Client: Which surface of the head-tail joining protein does my nanobody cover?

Target: MSFPYEQLVEAAKQMINDAGVNCTLVVMEKGEGQDEWDDPSVEKRYPFIGAFLSPKEKMIGGSLVATGELKVLTYPMTPPLTRDKAMTARIERMSPDGELEVWTINEFVDTRPANVSVLYTFKVTR

Starting nanobody: EVQLVESGGGLVKPGGSLRLSCAASGFTIDDYMLFWFRQAPGKEREFVSAILGDILTPYADSVKGRFTISRDNAKNSLYLQMNSLRAEDTAVYYCVTLDWTEWRGPLYWGQGTLVTVSS

Consultant: A largely hydrophobic patch running from target F3, across helical L8, A11 and M15, to strand residues L53, L73 and T111 and the loop at P113. All structures and effects here are computed predictions, not measurements. Numbering is sequential along each chain, without an antibody scheme.

Client: The start is our reference until a candidate beats it. Binder D30, in CDR1, grazes target K56. Does D to P at position 30 give better affinity?

Consultant: No, predicted affinity is poorer. The candidate cannot be placed reliably, so contacts offer no explanation; proline may restrict the loop unfavorably.

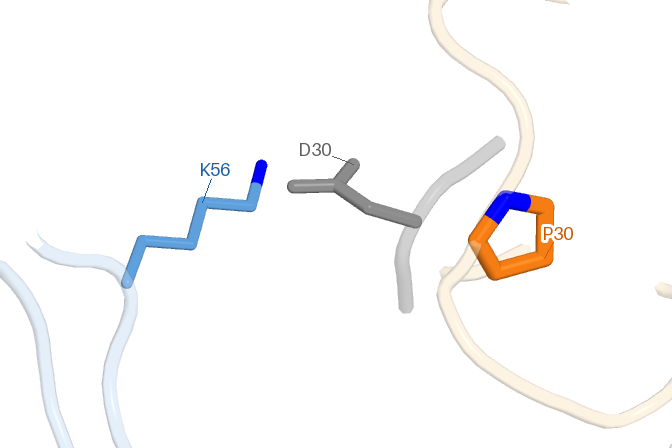
D to P at position 30 near target K56, overlaid on the reference pose, with old side chain gray, new orange and target blue. These views use one predicted model apiece and draw its polar contacts as dashes; the text follows the consensus of the predictions, so the two can differ.

Client: CDR3's T101 brushes target V109. If I introduce T to A at position 101, does binding go down?

Consultant: Yes, it is predicted to drop. Alanine still brushes V109, leaving the loss unexplained by contacts.

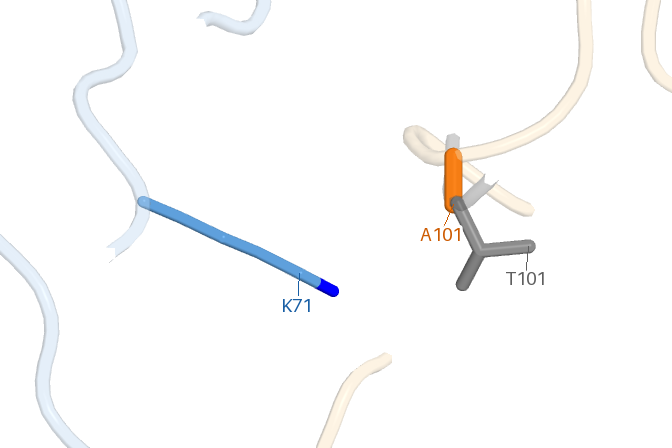
T to A at position 101, with target K71.

Client: Binder M33 rests against target A12, M15 and L119, V96 against F3, and L107 against F3 and Y5. Would M to W at position 33, V to M at 96 and L to W at 107 be worth keeping?

Consultant: No, modelled binding declines sharply, with no dependable pose. Enlarging three already packed side chains may crowd the interface, though none can be blamed individually.

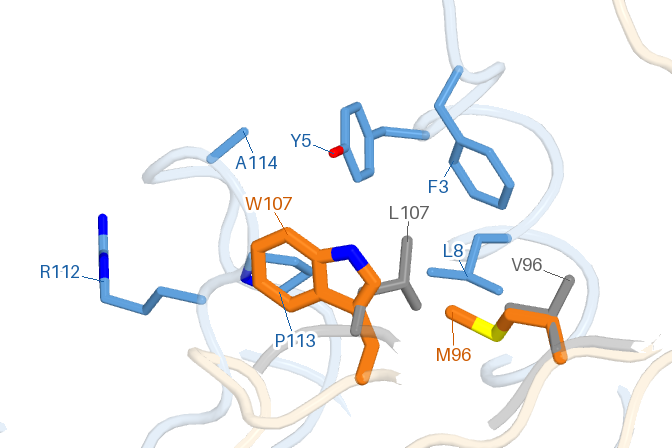
L to W at 107 and V to M at 96, overlaid on the reference pose, with target F3, Y5 and P113.

Client: Binder I55 skims target A19 and L53, D99 skims T111, and E102 skims V109. Should I worry about I to G at position 55, D to P at 99 and E to R at 102?

Consultant: No, they leave predicted binding about the same. Glycine makes no lasting contact, proline grazes target T111, and arginine grazes V109 and T111. Binder L56 gains target A19. The edited side chains probably contribute little here.

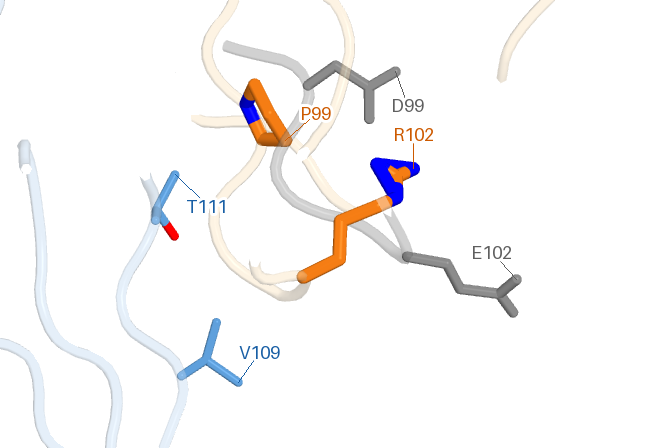
E to R at 102 and D to P at 99, with the reference overlaid on the new pose, beside target V109 and T111.

Client: Binder F35 lies against target L8. Claim: F to E at position 35 makes a better binder. Agree or disagree?

Consultant: Disagree; it is computed to be about equal. Glutamate still meets L8, perhaps through its methylene groups, while binder M33 loses target L119.

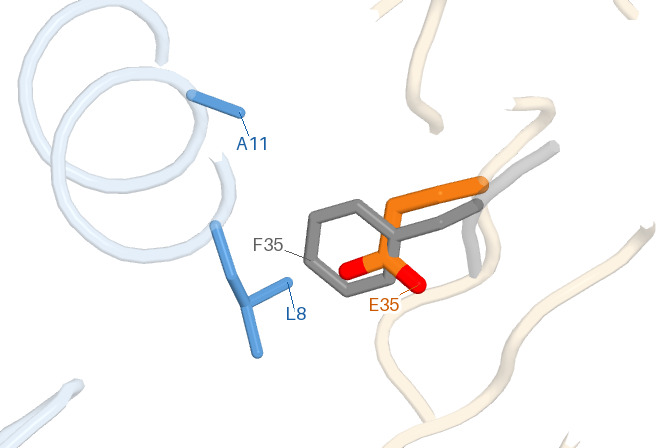
F to E at position 35, with target L8 and A11.

Client: Binder D30 grazes target K56, D31 forms salt bridges with K56 and K71, and M33 contacts A12, M15 and L119. Do D to E at position 30, D to W at 31 and M to W at 33 improve affinity?

Consultant: No, predicted affinity is far poorer, and placement is uncertain. Tryptophan cannot form those salt bridges and may be too bulky at 33, but the causes aren't separated.

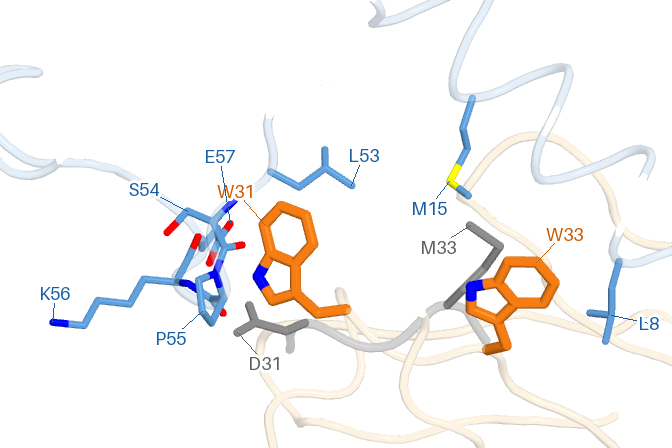
D to W at 31 and M to W at 33, with target L8, M15 and K56.

Client: Binder I51 brushes target M15, L52 presses on M15 and L73, and L107 on F3 and Y5. With I to L at position 51, L to Q at 52 and L to S at 107, does binding go down?

Consultant: Yes, it drops in the prediction, which yields no trustworthy pose. Polar glutamine and serine plausibly suit those hydrophobic partners less than leucine does.

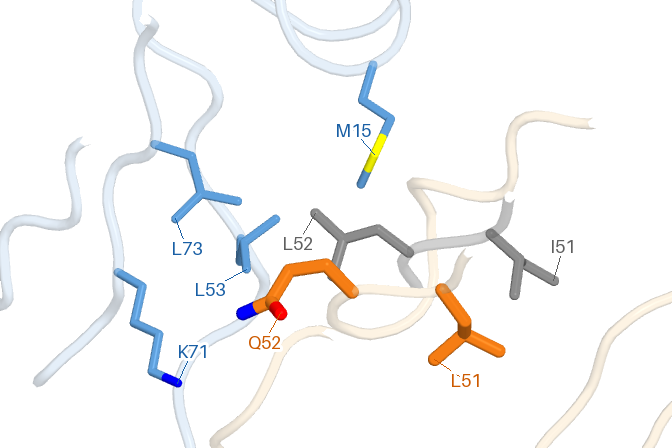
L to Q at 52 and I to L at 51, with target M15, L53 and L73.

Client: Binder A50 just reaches target M15, while L107 meets F3 and Y5. Would A to Y at position 50 with L to F at 107 be worth adopting?

Consultant: No, expected binding declines. Added bulk could be responsible, but the pose is too uncertain to tell.

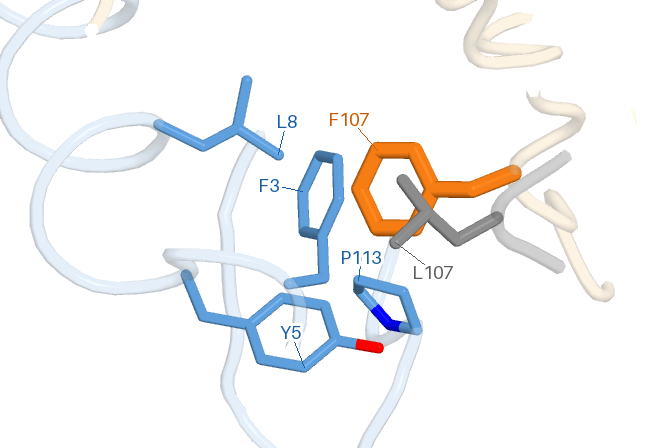
L to F at 107 in the paired candidate, with target F3, Y5, L8 and P113.

Client: Should I worry about L to F at position 107 alone, beside target F3 and Y5?

Consultant: Yes, binding is predicted to worsen. Phenylalanine keeps both partners and adds target P113, and binder D30 gains a backbone hydrogen bond to K56. However, binder L98 loses P113, so the ring may be displacing its neighbor.

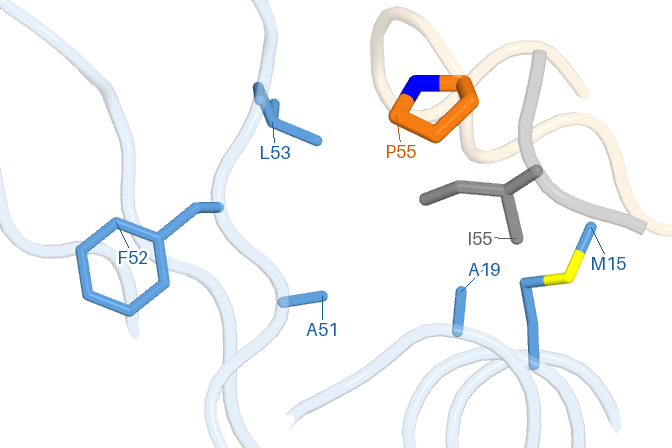
I to P at position 55, with target M15, A19 and L53.

Client: Let me also ask about binder I55, which skims target A19 and L53. Claim: I to P at position 55 beats the reference. Agree?

Consultant: Disagree; predicted binding is about equal. Proline and binder L56 settle against target L53, and binder D54 hydrogen-bonds to S54. These added contacts bring no evident benefit, so the reference stands, as it does against phenylalanine at 107.

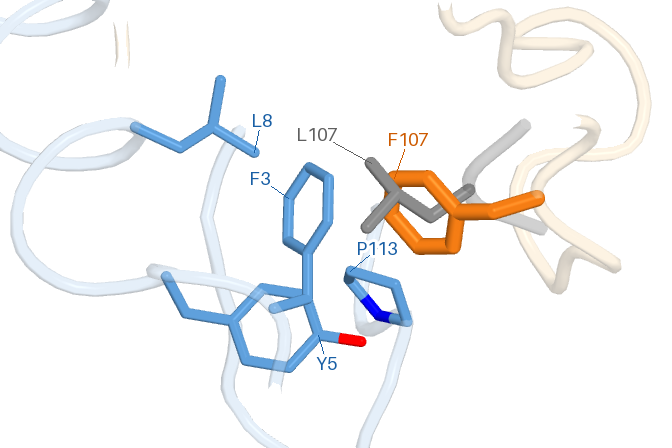
L to F at position 107 alone, with target F3, Y5, L8 and P113.

Client: CDR2's P58 sits against Q14 and M15 on the target helix. Does P to A at position 58 give better affinity?

Consultant: Yes, predicted affinity is far better, and this becomes the reference. Alanine contacts target A11 and Q14. Binder Y59 gains a backbone hydrogen bond to Q14, while binder F37 reaches Q7 and L107 reaches L8. Removing proline's rigid ring probably lets the binder seat better along the helix.

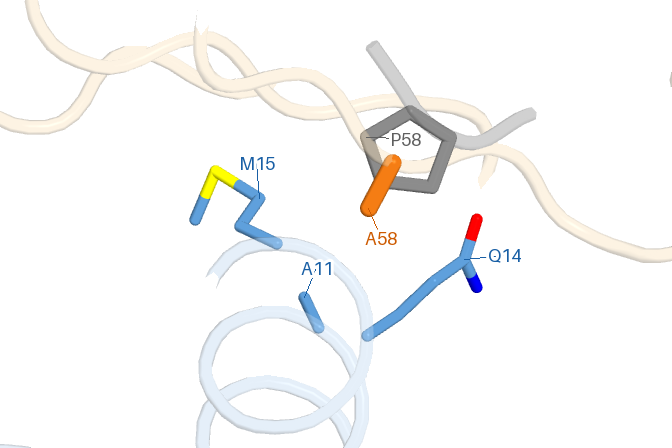
P to A at position 58, with target A11, Q14 and M15.

Client: Binder W103 shares a backbone-to-backbone hydrogen bond with target R112. If I add W to T at position 103, does binding go down?

Consultant: No, modelled binding holds steady, and the reference stays. Threonine retains the bond and also leans on R112. A main-chain interaction presumably has little need for tryptophan's ring.

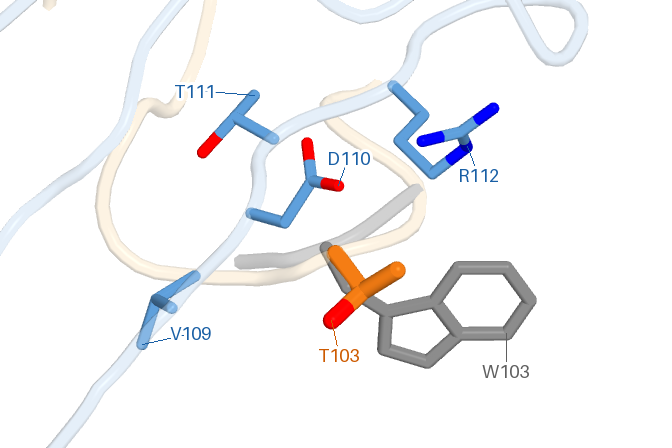
W to T at position 103, with target V109 through R112.

Client: Binder I55 now lacks a stable contact, W103 bonds to target R112, and G105 grazes T111 and P113. Would I to Y at position 55, W to T at 103 and G to P at 105 be worth keeping?

Consultant: Yes, predicted binding improves, and all three enter the reference. Proline nestles against T111 and P113, threonine keeps the backbone bond, and tyrosine finds no consistent partner. Proline may stabilize CDR3, though its effect isn't isolated. The gain comes despite binder D31 losing its salt bridge to target K71 and binder R104 approaching like-charged R112.

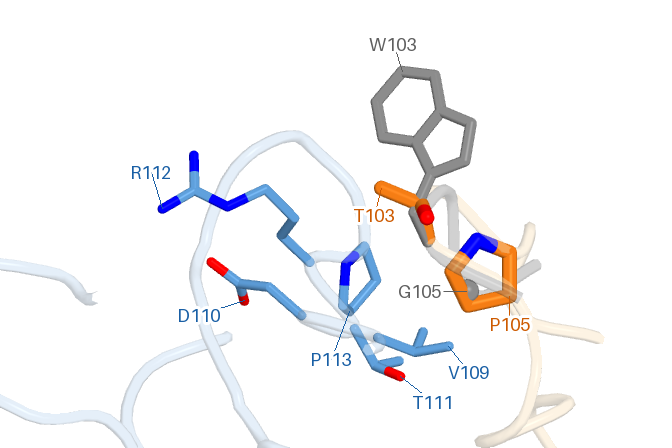
W to T at 103 and G to P at 105, with target T111, R112 and P113.

Client: Binder E102 and T103 make backbone hydrogen bonds to target T111 and R112, and R104 hydrogen-bonds to N115. Should I worry about E to N at position 102, T to N at 103 and R to G at 104?

Consultant: Yes, binding is predicted to worsen greatly. All three lose their hold, binder P105 loses target T111, and A58 loses M15. Glycine may loosen the loop, with the lost bonds outweighing any relief of charge repulsion.

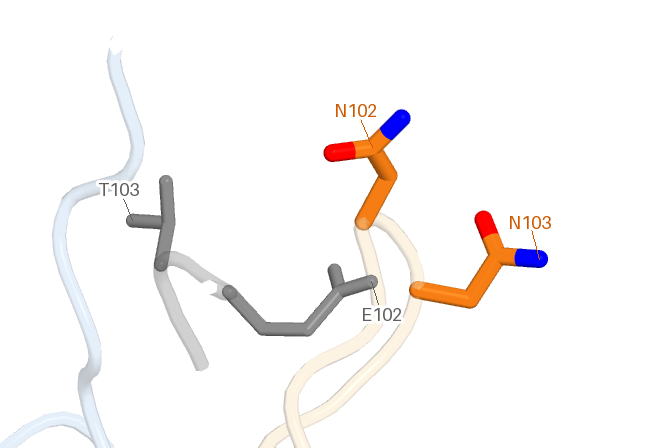
T to N at 103 and E to N at 102, with the reference overlaid on the new pose and no target residue near enough to draw.

Client: Binder M33 contacts target A12 and M15, while L98 now only brushes L8, T111 and P113. Claim: M to I at position 33 with L to F at 98 binds better. Agree?

Consultant: Agree, it is predicted to bind better, and both edits stay. Isoleucine keeps M15, and phenylalanine covers target T111, P113 and V118. Binder R45 and V96 pick up target P4 and F3, and binder R104 no longer sits close to R112. The ring may fill space leucine left open, though either edit could contribute.

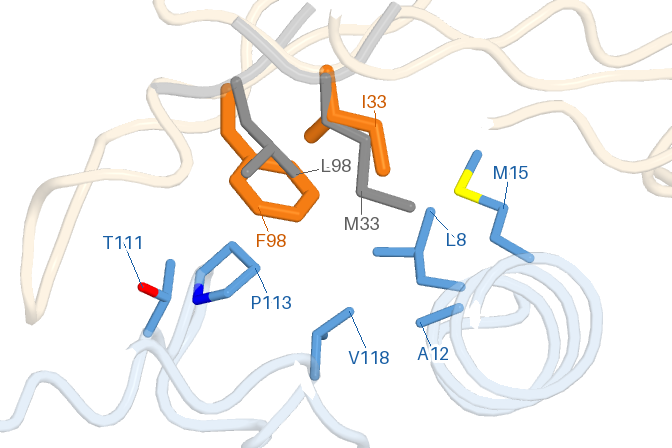
L to F at 98 and M to I at 33, with target M15, T111, P113 and V118.

Client: Which design ranks best overall?

Consultant: That last candidate, carrying I33, Y55, A58, F98, T103 and P105. It is predicted to bind far better than the start, in a confident pose where Y55 also hydrogen-bonds to target F52's backbone.

Its sequence: EVQLVESGGGLVKPGGSLRLSCAASGFTIDDYILFWFRQAPGKEREFVSAILGDYLTAYADSVKGRFTISRDNAKNSLYLQMNSLRAEDTAVYYCVTFDWTETRPPLYWGQGTLVTVSS

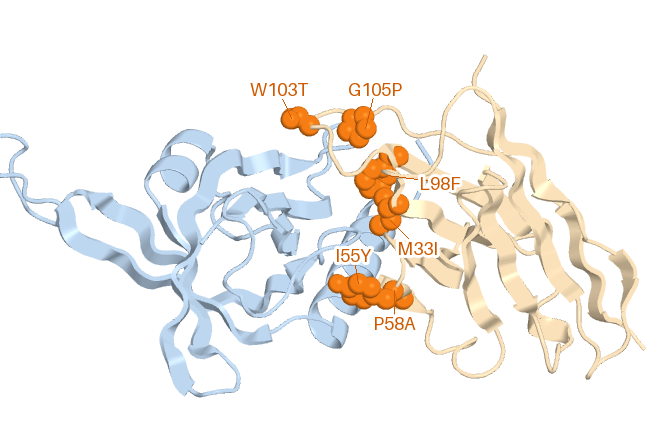
The final complex, with target pale blue, binder pale orange and side chains differing from the start as orange spheres.

Client: So what does this target want from a binder?

Consultant: The predictions favor small alanine at binder position 58 against the helix, with moderately sized hydrophobic residues at 33 and 52 around target M15. Binder F37 and L107 cover the region around target F3, and W100 spans L53 and L73. Along target T111 to N115, they favor binder F98 and P105 for packing, with hydrogen bonds from 102 through 104 preserved.

They disfavor proline at 30 or 58, alanine at 101 and phenylalanine at 107, along with combinations that put tryptophan at 33, make 52 and 107 polar, or detach CDR3.